# Editing a minibinder against ribosomal protein bS16

Our target is the bacterial small ribosomal subunit protein bS16.

Target sequence: MVKIRLMRMGRVHYPLYRIVAVDSRVKRNGKYIALIGHLNPALKENKCKLDETVALDWLNKGAIPTDTVRSLFSESGLWKKFIESKNKKETSPKK

Starting binder: GPEMRDLLNVMIAVLNQIIEVAEEKIKKGPSPKKRLKLKTILLRARNIKDDIKELIEEGGEEEFTEEDLRAARDLINVYNALRDYAQ

Modelled complex:
């Protein structure tokens, strides 16, 4: 199972994060499958930068974001795009 | 063992309180510097909570492996550092 989690990087004064895809069956040792984005909470603007193509690809493959990453995806509008892409792909009219 | 799981669950409860307090303080319209500190605390607390929940779920009802115990001790250290920073 692939999860999307927030990985803390940087020094004590710079709490930087990477948004990464990881295999939940592999032990926690800082390795990840793919880089999805970056988060710098100290910035006033553009705090979260996502590679939306990579993120959507993993989400469509069934990757499960942690609660924190899910909130970031919602705030950025990515989660809405993911839901809309699923509806269009299924082409199921709502009755 | 079970004592480590109990400690991790207590840490989740404390992290929930830290999150609630930080959210309340942000609503009061603090200075930009204080707001940044509060948002940093909030993000770290939520992320630590996610990591603790995942560790507990991976172990299920089984005893933690040595590698899982090391991960738990690392999370305890990060949790303690957050508590100190949040003072």
């Amino acid at each position: 199972m692939v999860k999307i989690r927030l990985m803390r990087m940087g020094r004590v004064h710079y709490p930087l994060y990477r948004i990464v895809a990881v295999d939940s069956r592999v032990k926690r040792n800082g390795k990840y499958i793919a880089l999805i984005g970056h988060l710098n909470p100290a910035l006033k603007e553009n705090k979260c930068k996502l590679d939306e193509t990579v993120a959507l690809d993993w989400l469509n493959k069934g990757a499960i974001p942690t609660d924190t990453v899910r909130s970031l995806f919602s705030e950025s509008g990515l989660w809405k795009k993911f839901i809309e892409s699923k509806n269009k792909k299924e082409t199921s009219p709502k009755k | 063992g079970p004592e480590m799981r109990d400690l991790l669950n207590v840490m989740i409860a404390v992290l929930n309180q830290i999150i609630e307090v930080a959210e309340e303080k942000i609503k009061k319209g603090p200075s930009p510097k204080k707001r940044l500190k509060l948002k940093t605390i909030l993000l770290r607390a939520r992320n630590i909570k996610d990591d603790i929940k995942e560790l507990i779920e991976e172990g299920g009802e089984e005893e933690f492996t040595e590698e899982d115990l090391r991960a738990a001790r690392d999370l305890i250290n990060v949790y303690n550092a957050l508590r100190d920073y949040a003072q």

Every structure and every effect on binding described here comes from computation, with nothing measured at the bench.

## L to V at position 43, R to K at position 46, D to L at position 51

With these three edits in the binder's helix 2, computed binding goes down sharply. In the starting design, L43 rests against the target's L6, Y17, L39 and P41, R46 makes a backbone hydrogen bond to target T68, and D51 grazes target R28. The shorter valine may underfill that hydrophobic patch, but the candidate cannot be placed reliably, and we cannot separate the edits.

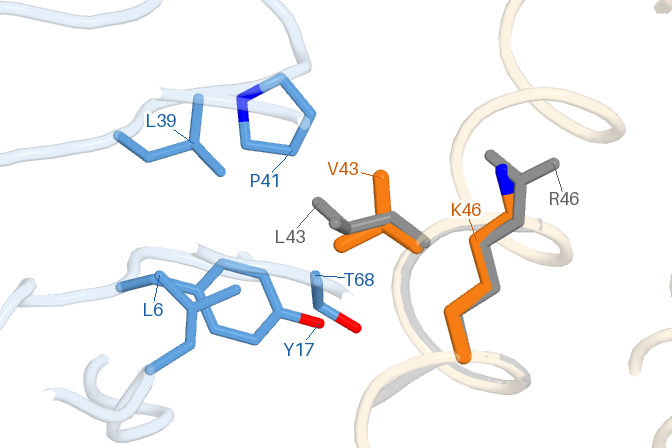
L to V at position 43 and R to K at position 46, overlaid on the earlier pose, with old side chains gray, new ones orange, and target L6, Y17, L39, P41 and T68 blue. The close-ups each come from a single predicted structure, whose polar contacts are dashed; only those that persist from model to model count as bonds in the text.

## N to Y at position 47, L to F at position 55

This candidate is expected to be a much weaker binder than the incumbent, still our starting design. On helix 2, N47 lies against target L6, and L55 just reaches target R28. Two aromatic rings might crowd this face, though we have no dependable pose to check.

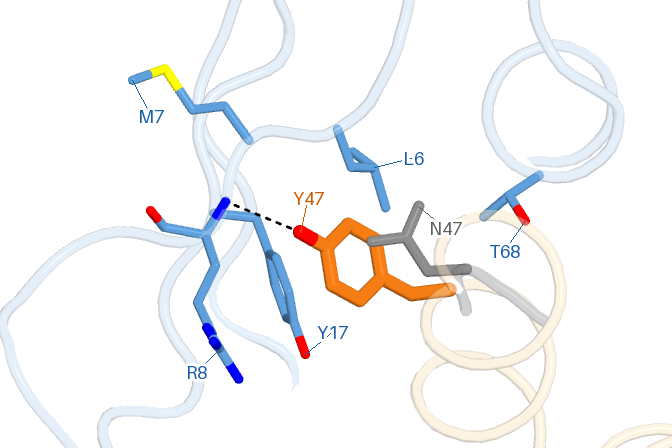
N to Y at position 47, beside target L6, Y17 and T68.

## A to L at position 71

This edit in helix 3 is predicted to improve binding, and it gives us a new incumbent. Neither side chain keeps contact with the target, although binder E67 gains a salt bridge to target R28. Any benefit is presumably indirect, perhaps through how the helices settle together.

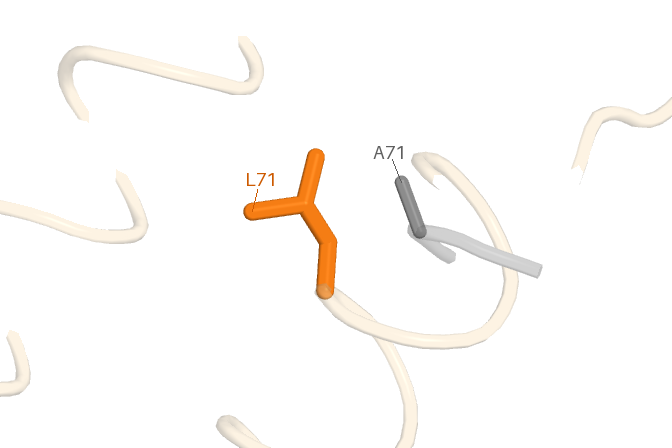
A to L at position 71, with the old binder overlaid on the new pose and no target residue close enough to draw.

## D to E at position 74, N to E at position 80

Computed binding goes up, so both helix 3 edits carry forward. E74 keeps the aspartate's salt bridge to target R8 and now also lies against that arginine, plausibly thanks to its extra length. Position 80 has no lasting contact either way, while binder R46 and N47 lose backbone hydrogen bonds to target T68. Neither edit can claim the gain alone.

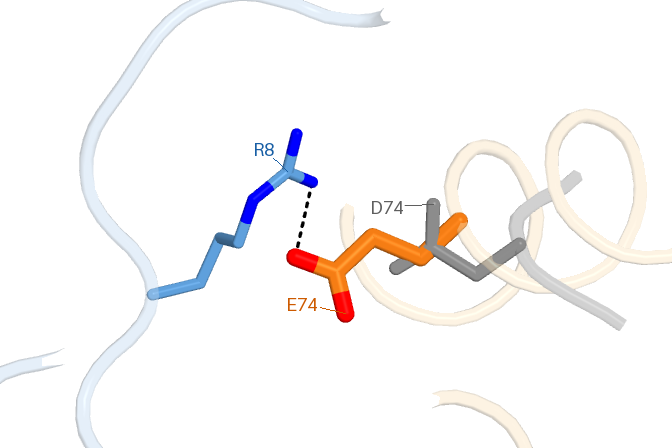
D to E at position 74, with target R8.

## T to F at position 40, D to T at position 50, R to Q at position 70

Together, these edits are predicted to impair binding severely. In the incumbent, T40 hydrogen-bonds to the backbone of target P41, D50 hydrogen-bonds to target T66 and T68, and R70 sits near the similarly charged target R28. No reliable pose emerges for the candidate. Disturbing two polar anchors on helix 2 is a plausible cause, since a phenylalanine side chain cannot replace threonine's hydroxyl.

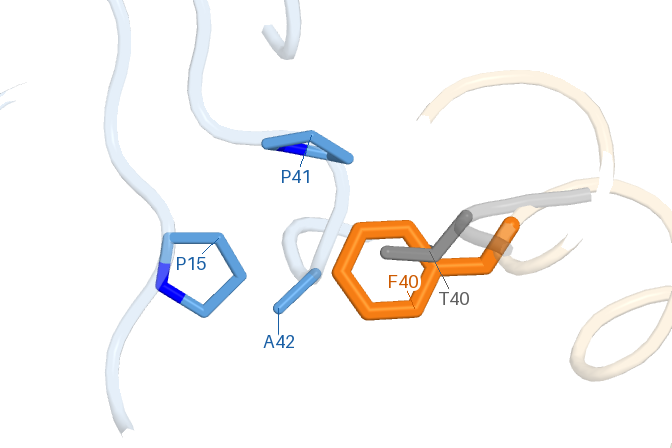
T to F at position 40, near target P15, P41 and A42.

## N to W at position 47, D to K at position 50

Here computed binding falls steeply. The binder's compact contact with target L6 must accommodate a large ring, and its hydrogen-bond acceptor facing target T66 and T68 becomes a long, positive donor. Lysine might seem suited to the nearby target D67, yet the pair yields no trustworthy complex.

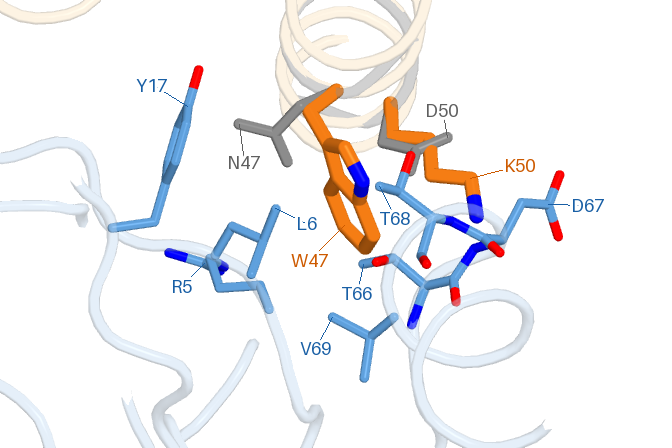
N to W at position 47 and D to K at position 50, overlaid on the earlier pose by target L6, T66, D67 and T68.

## R to M at position 44, N to E at position 77

We expect a stronger binder from this pair, which joins the incumbent. On helix 2, M44 keeps the contact with target P15 while removing a positive charge beside target R8. On helix 3, E77 still touches target V12, adds a hydrogen bond to the backbone of target H13, and takes over the R8 salt bridge from binder E74. Both edits appear to suit this positively charged spot.

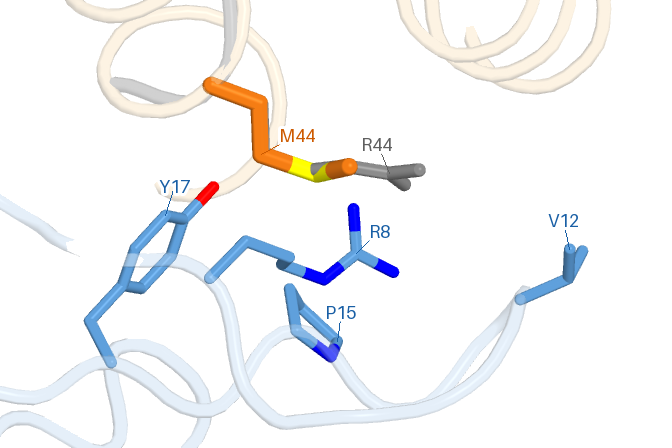
R to M at position 44, among target R8, V12, P15 and Y17.

## K to I at position 53, E to R at position 77

The prediction is a far weaker binder. R77 still meets target V12 but loses the bonds to target R8 and H13, as we might expect when an acid becomes a base. On helix 2, I53 gives up only a faint contact with target D67. The charge reversal looks the likelier cause, although it is not isolated.

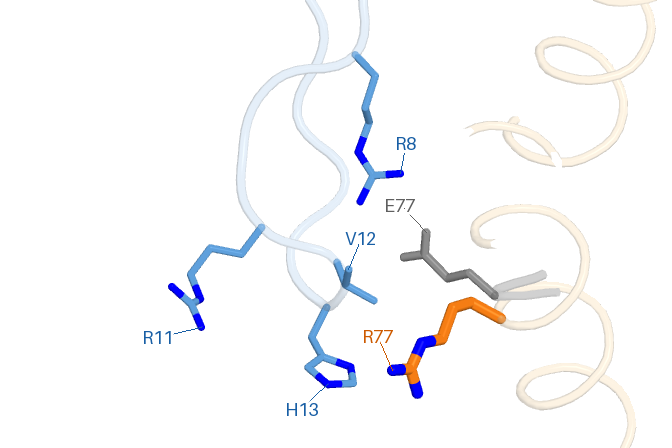
E to R at position 77, facing target R8, V12 and H13.

## M to I at position 44, E to N at position 77

Computed binding goes down for this candidate. Binder I44 preserves the contact with target P15, and N77 the one with target V12, but the neutral amide holds neither the R8 salt bridge nor the H13 hydrogen bond. That again suggests a role for the glutamate.

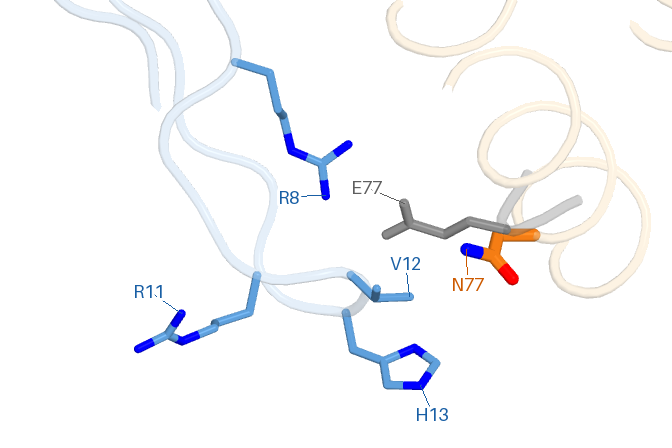
E to N at position 77, facing target R8, V12 and H13.

## R to E at position 70

Reversing this charge on helix 3 is predicted to impair binding. Binder R70 lies near target R28, so an acid looks attractive. However, E70 finds no steady partner, and binder E67 loses its salt bridge to R28. Perhaps R70 helps position the neighbouring acid.

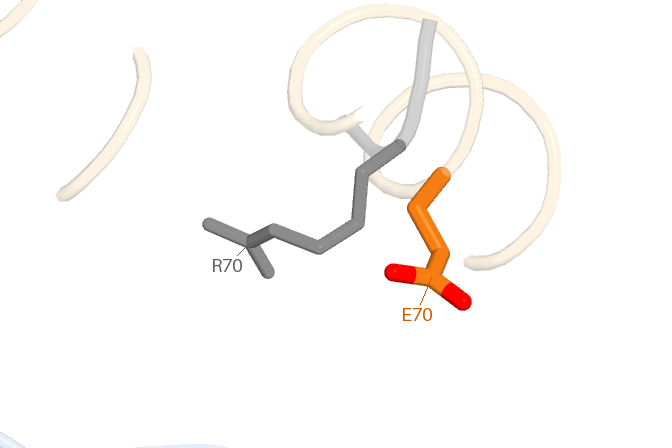
R to E at position 70, with no target residue near enough to draw.

## N to L at position 47, E to Y at position 77

This candidate is expected to be a much weaker binder. The incumbent's N47 touches target L6 and makes a backbone hydrogen bond to target T68, while E77 supplies a charge for target R8 that tyrosine lacks. Both sites may suffer, but the pose is too uncertain to show new contacts.

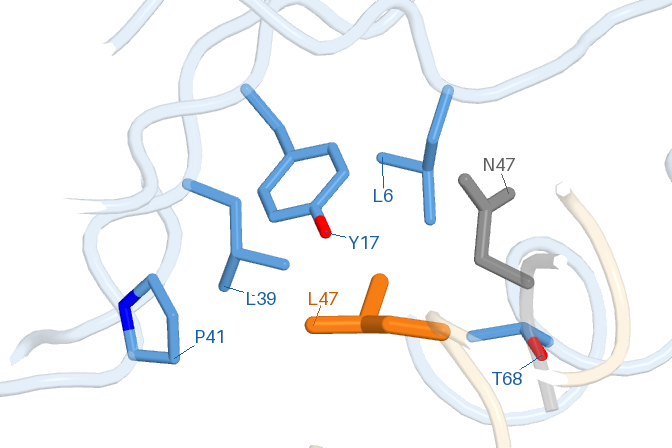
N to L at position 47, near target L6, Y17 and T68.

## P to D at position 32, N to I at position 47, E to S at position 77

These edits lower computed binding. Early in helix 2, D32 only brushes target K44. I47 nestles against target L6, Y17 and T68 without the backbone hydrogen bond, and the short S77 scarcely reaches target V12. Binder L36 and L43 also lose packing contacts, so the new hydrophobic contacts apparently fail to offset the losses.

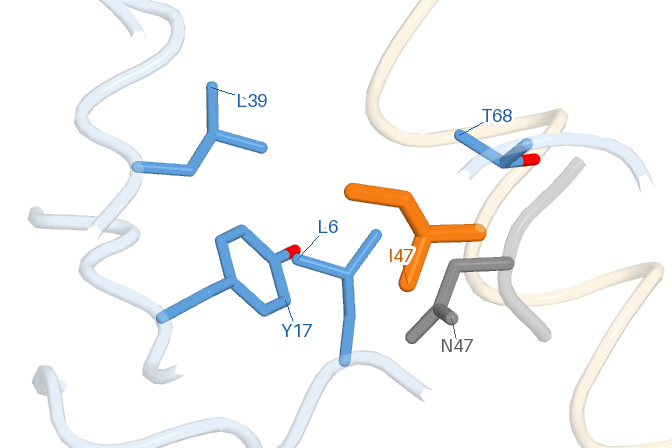
N to I at position 47, among target L6, Y17, L39 and T68.

## R to Y at position 46, D to G at position 50

A weaker binder is expected here. Binder position 46 merely skims target T68 with either side chain, whereas G50 loses all the aspartate's hydrogen bonds to target T66 and T68. That loss seems the likelier explanation, and glycine may also loosen helix 2.

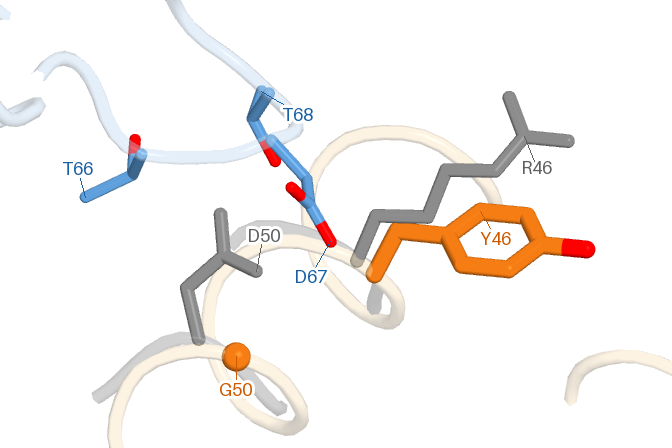
R to Y at position 46 and D to G at position 50, by target T66, D67 and T68.

## E to Q at position 67

Computed binding stays about level, and the incumbent keeps E67. Glutamine on helix 3 still leans against target R28 without the salt bridge, suggesting that this particular charge is dispensable.

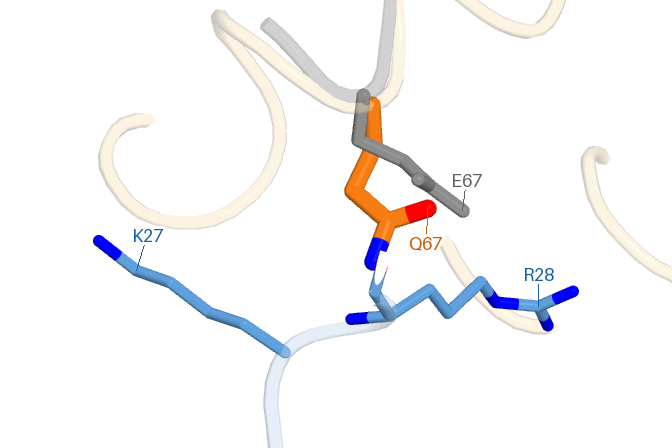
E to Q at position 67, with target K27 and R28.

## D to P at position 51

This edit is predicted to impair binding greatly. By now, binder D51 forms a salt bridge with target R28. Proline removes that charge and probably distorts helix 2, since it lacks a backbone amide hydrogen. Without a credible pose, we cannot tell which matters more.

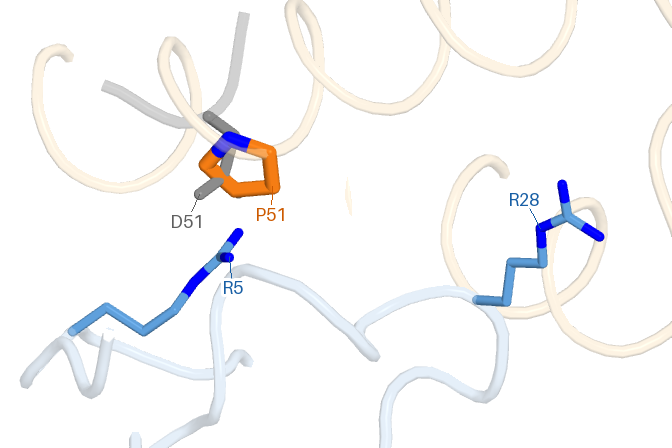
D to P at position 51, with target R5 and R28.

## K to E at position 28, D to A at position 68, A to M at position 81

Computed binding rises, and all three edits enter the incumbent. Binder position 28 is in helix 1, the others are in helix 3, and none holds a target contact before or after. Elsewhere, binder E63 gains contact with target K27 while other contacts lapse, so the interface offers no clear explanation.

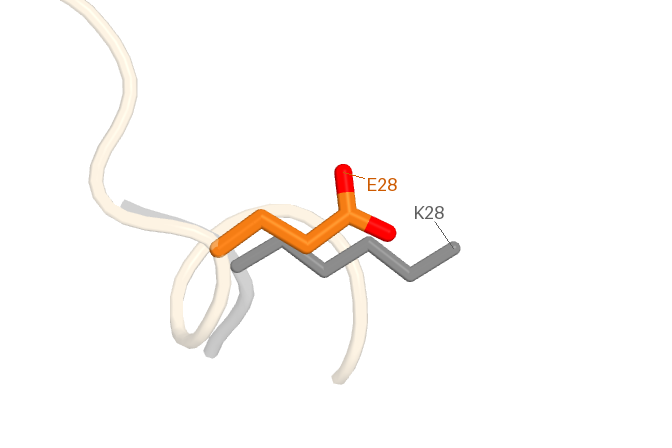
K to E at binder position 28, with no target residue close enough to show.

## E to P at position 74

Predicted binding is essentially unchanged, so the incumbent stays. Binder E74 now hardly reaches target R8, and P74 makes no lasting contact. There seems little to lose here, although the contacts do not explain why helix 3 tolerates proline.

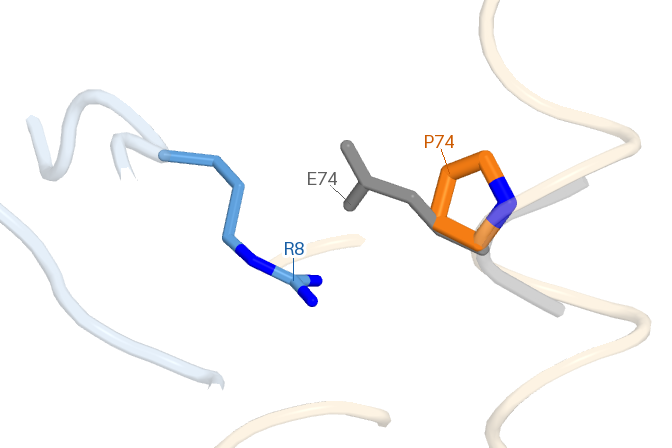
E to P at position 74, with target R8.

## What this target wants from a binder

The best design carries A to L at position 71, D to E at 74, N to E at 80, R to M at 44, N to E at 77, K to E at 28, D to A at 68 and A to M at 81. Its interface is modelled with confidence, and it is expected to be a much stronger binder than the start.

Final binder: GPEMRDLLNVMIAVLNQIIEVAEEKIKEGPSPKKRLKLKTILLMARNIKDDIKELIEEGGEEEFTEEALRLARELIEVYEMLRDYAQ

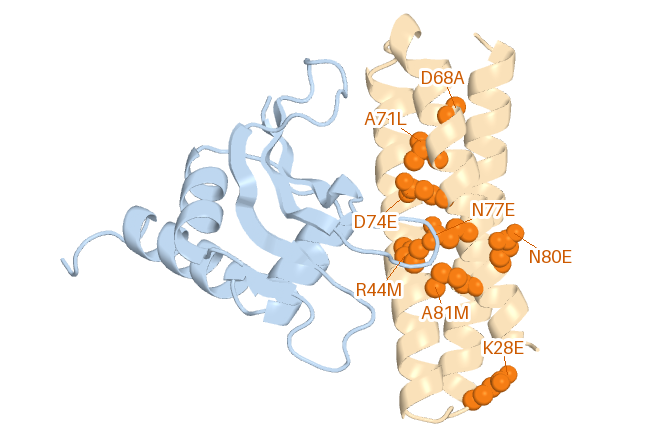
The final complex, with the target pale blue, the binder pale orange and side chains that differ from the start as orange spheres.

Along helix 2, the predictions favor hydrophobic side chains at binder positions 36, 43 and 44, covering the target around A42, L39, P41 and P15. They also favor compact polar residues: T40 against the backbone of target P41, N47 against target L6 and T68, and D50 bonding to target T66 and T68.

Opposite the target's basic residues, they favor well-placed acids. Binder D51 pairs with target R28, E54 with target K3, R5 and R28, and E77 with target R8 and the H13 backbone.

They disfavor proline at binder position 51 and glutamate at 70, so a nearby opposite charge is no guarantee of a gain. Candidates that put aromatic or aliphatic side chains at 47, or remove the acid at 50 or 77, also show lower computed binding, though each of those edits comes in combination with others.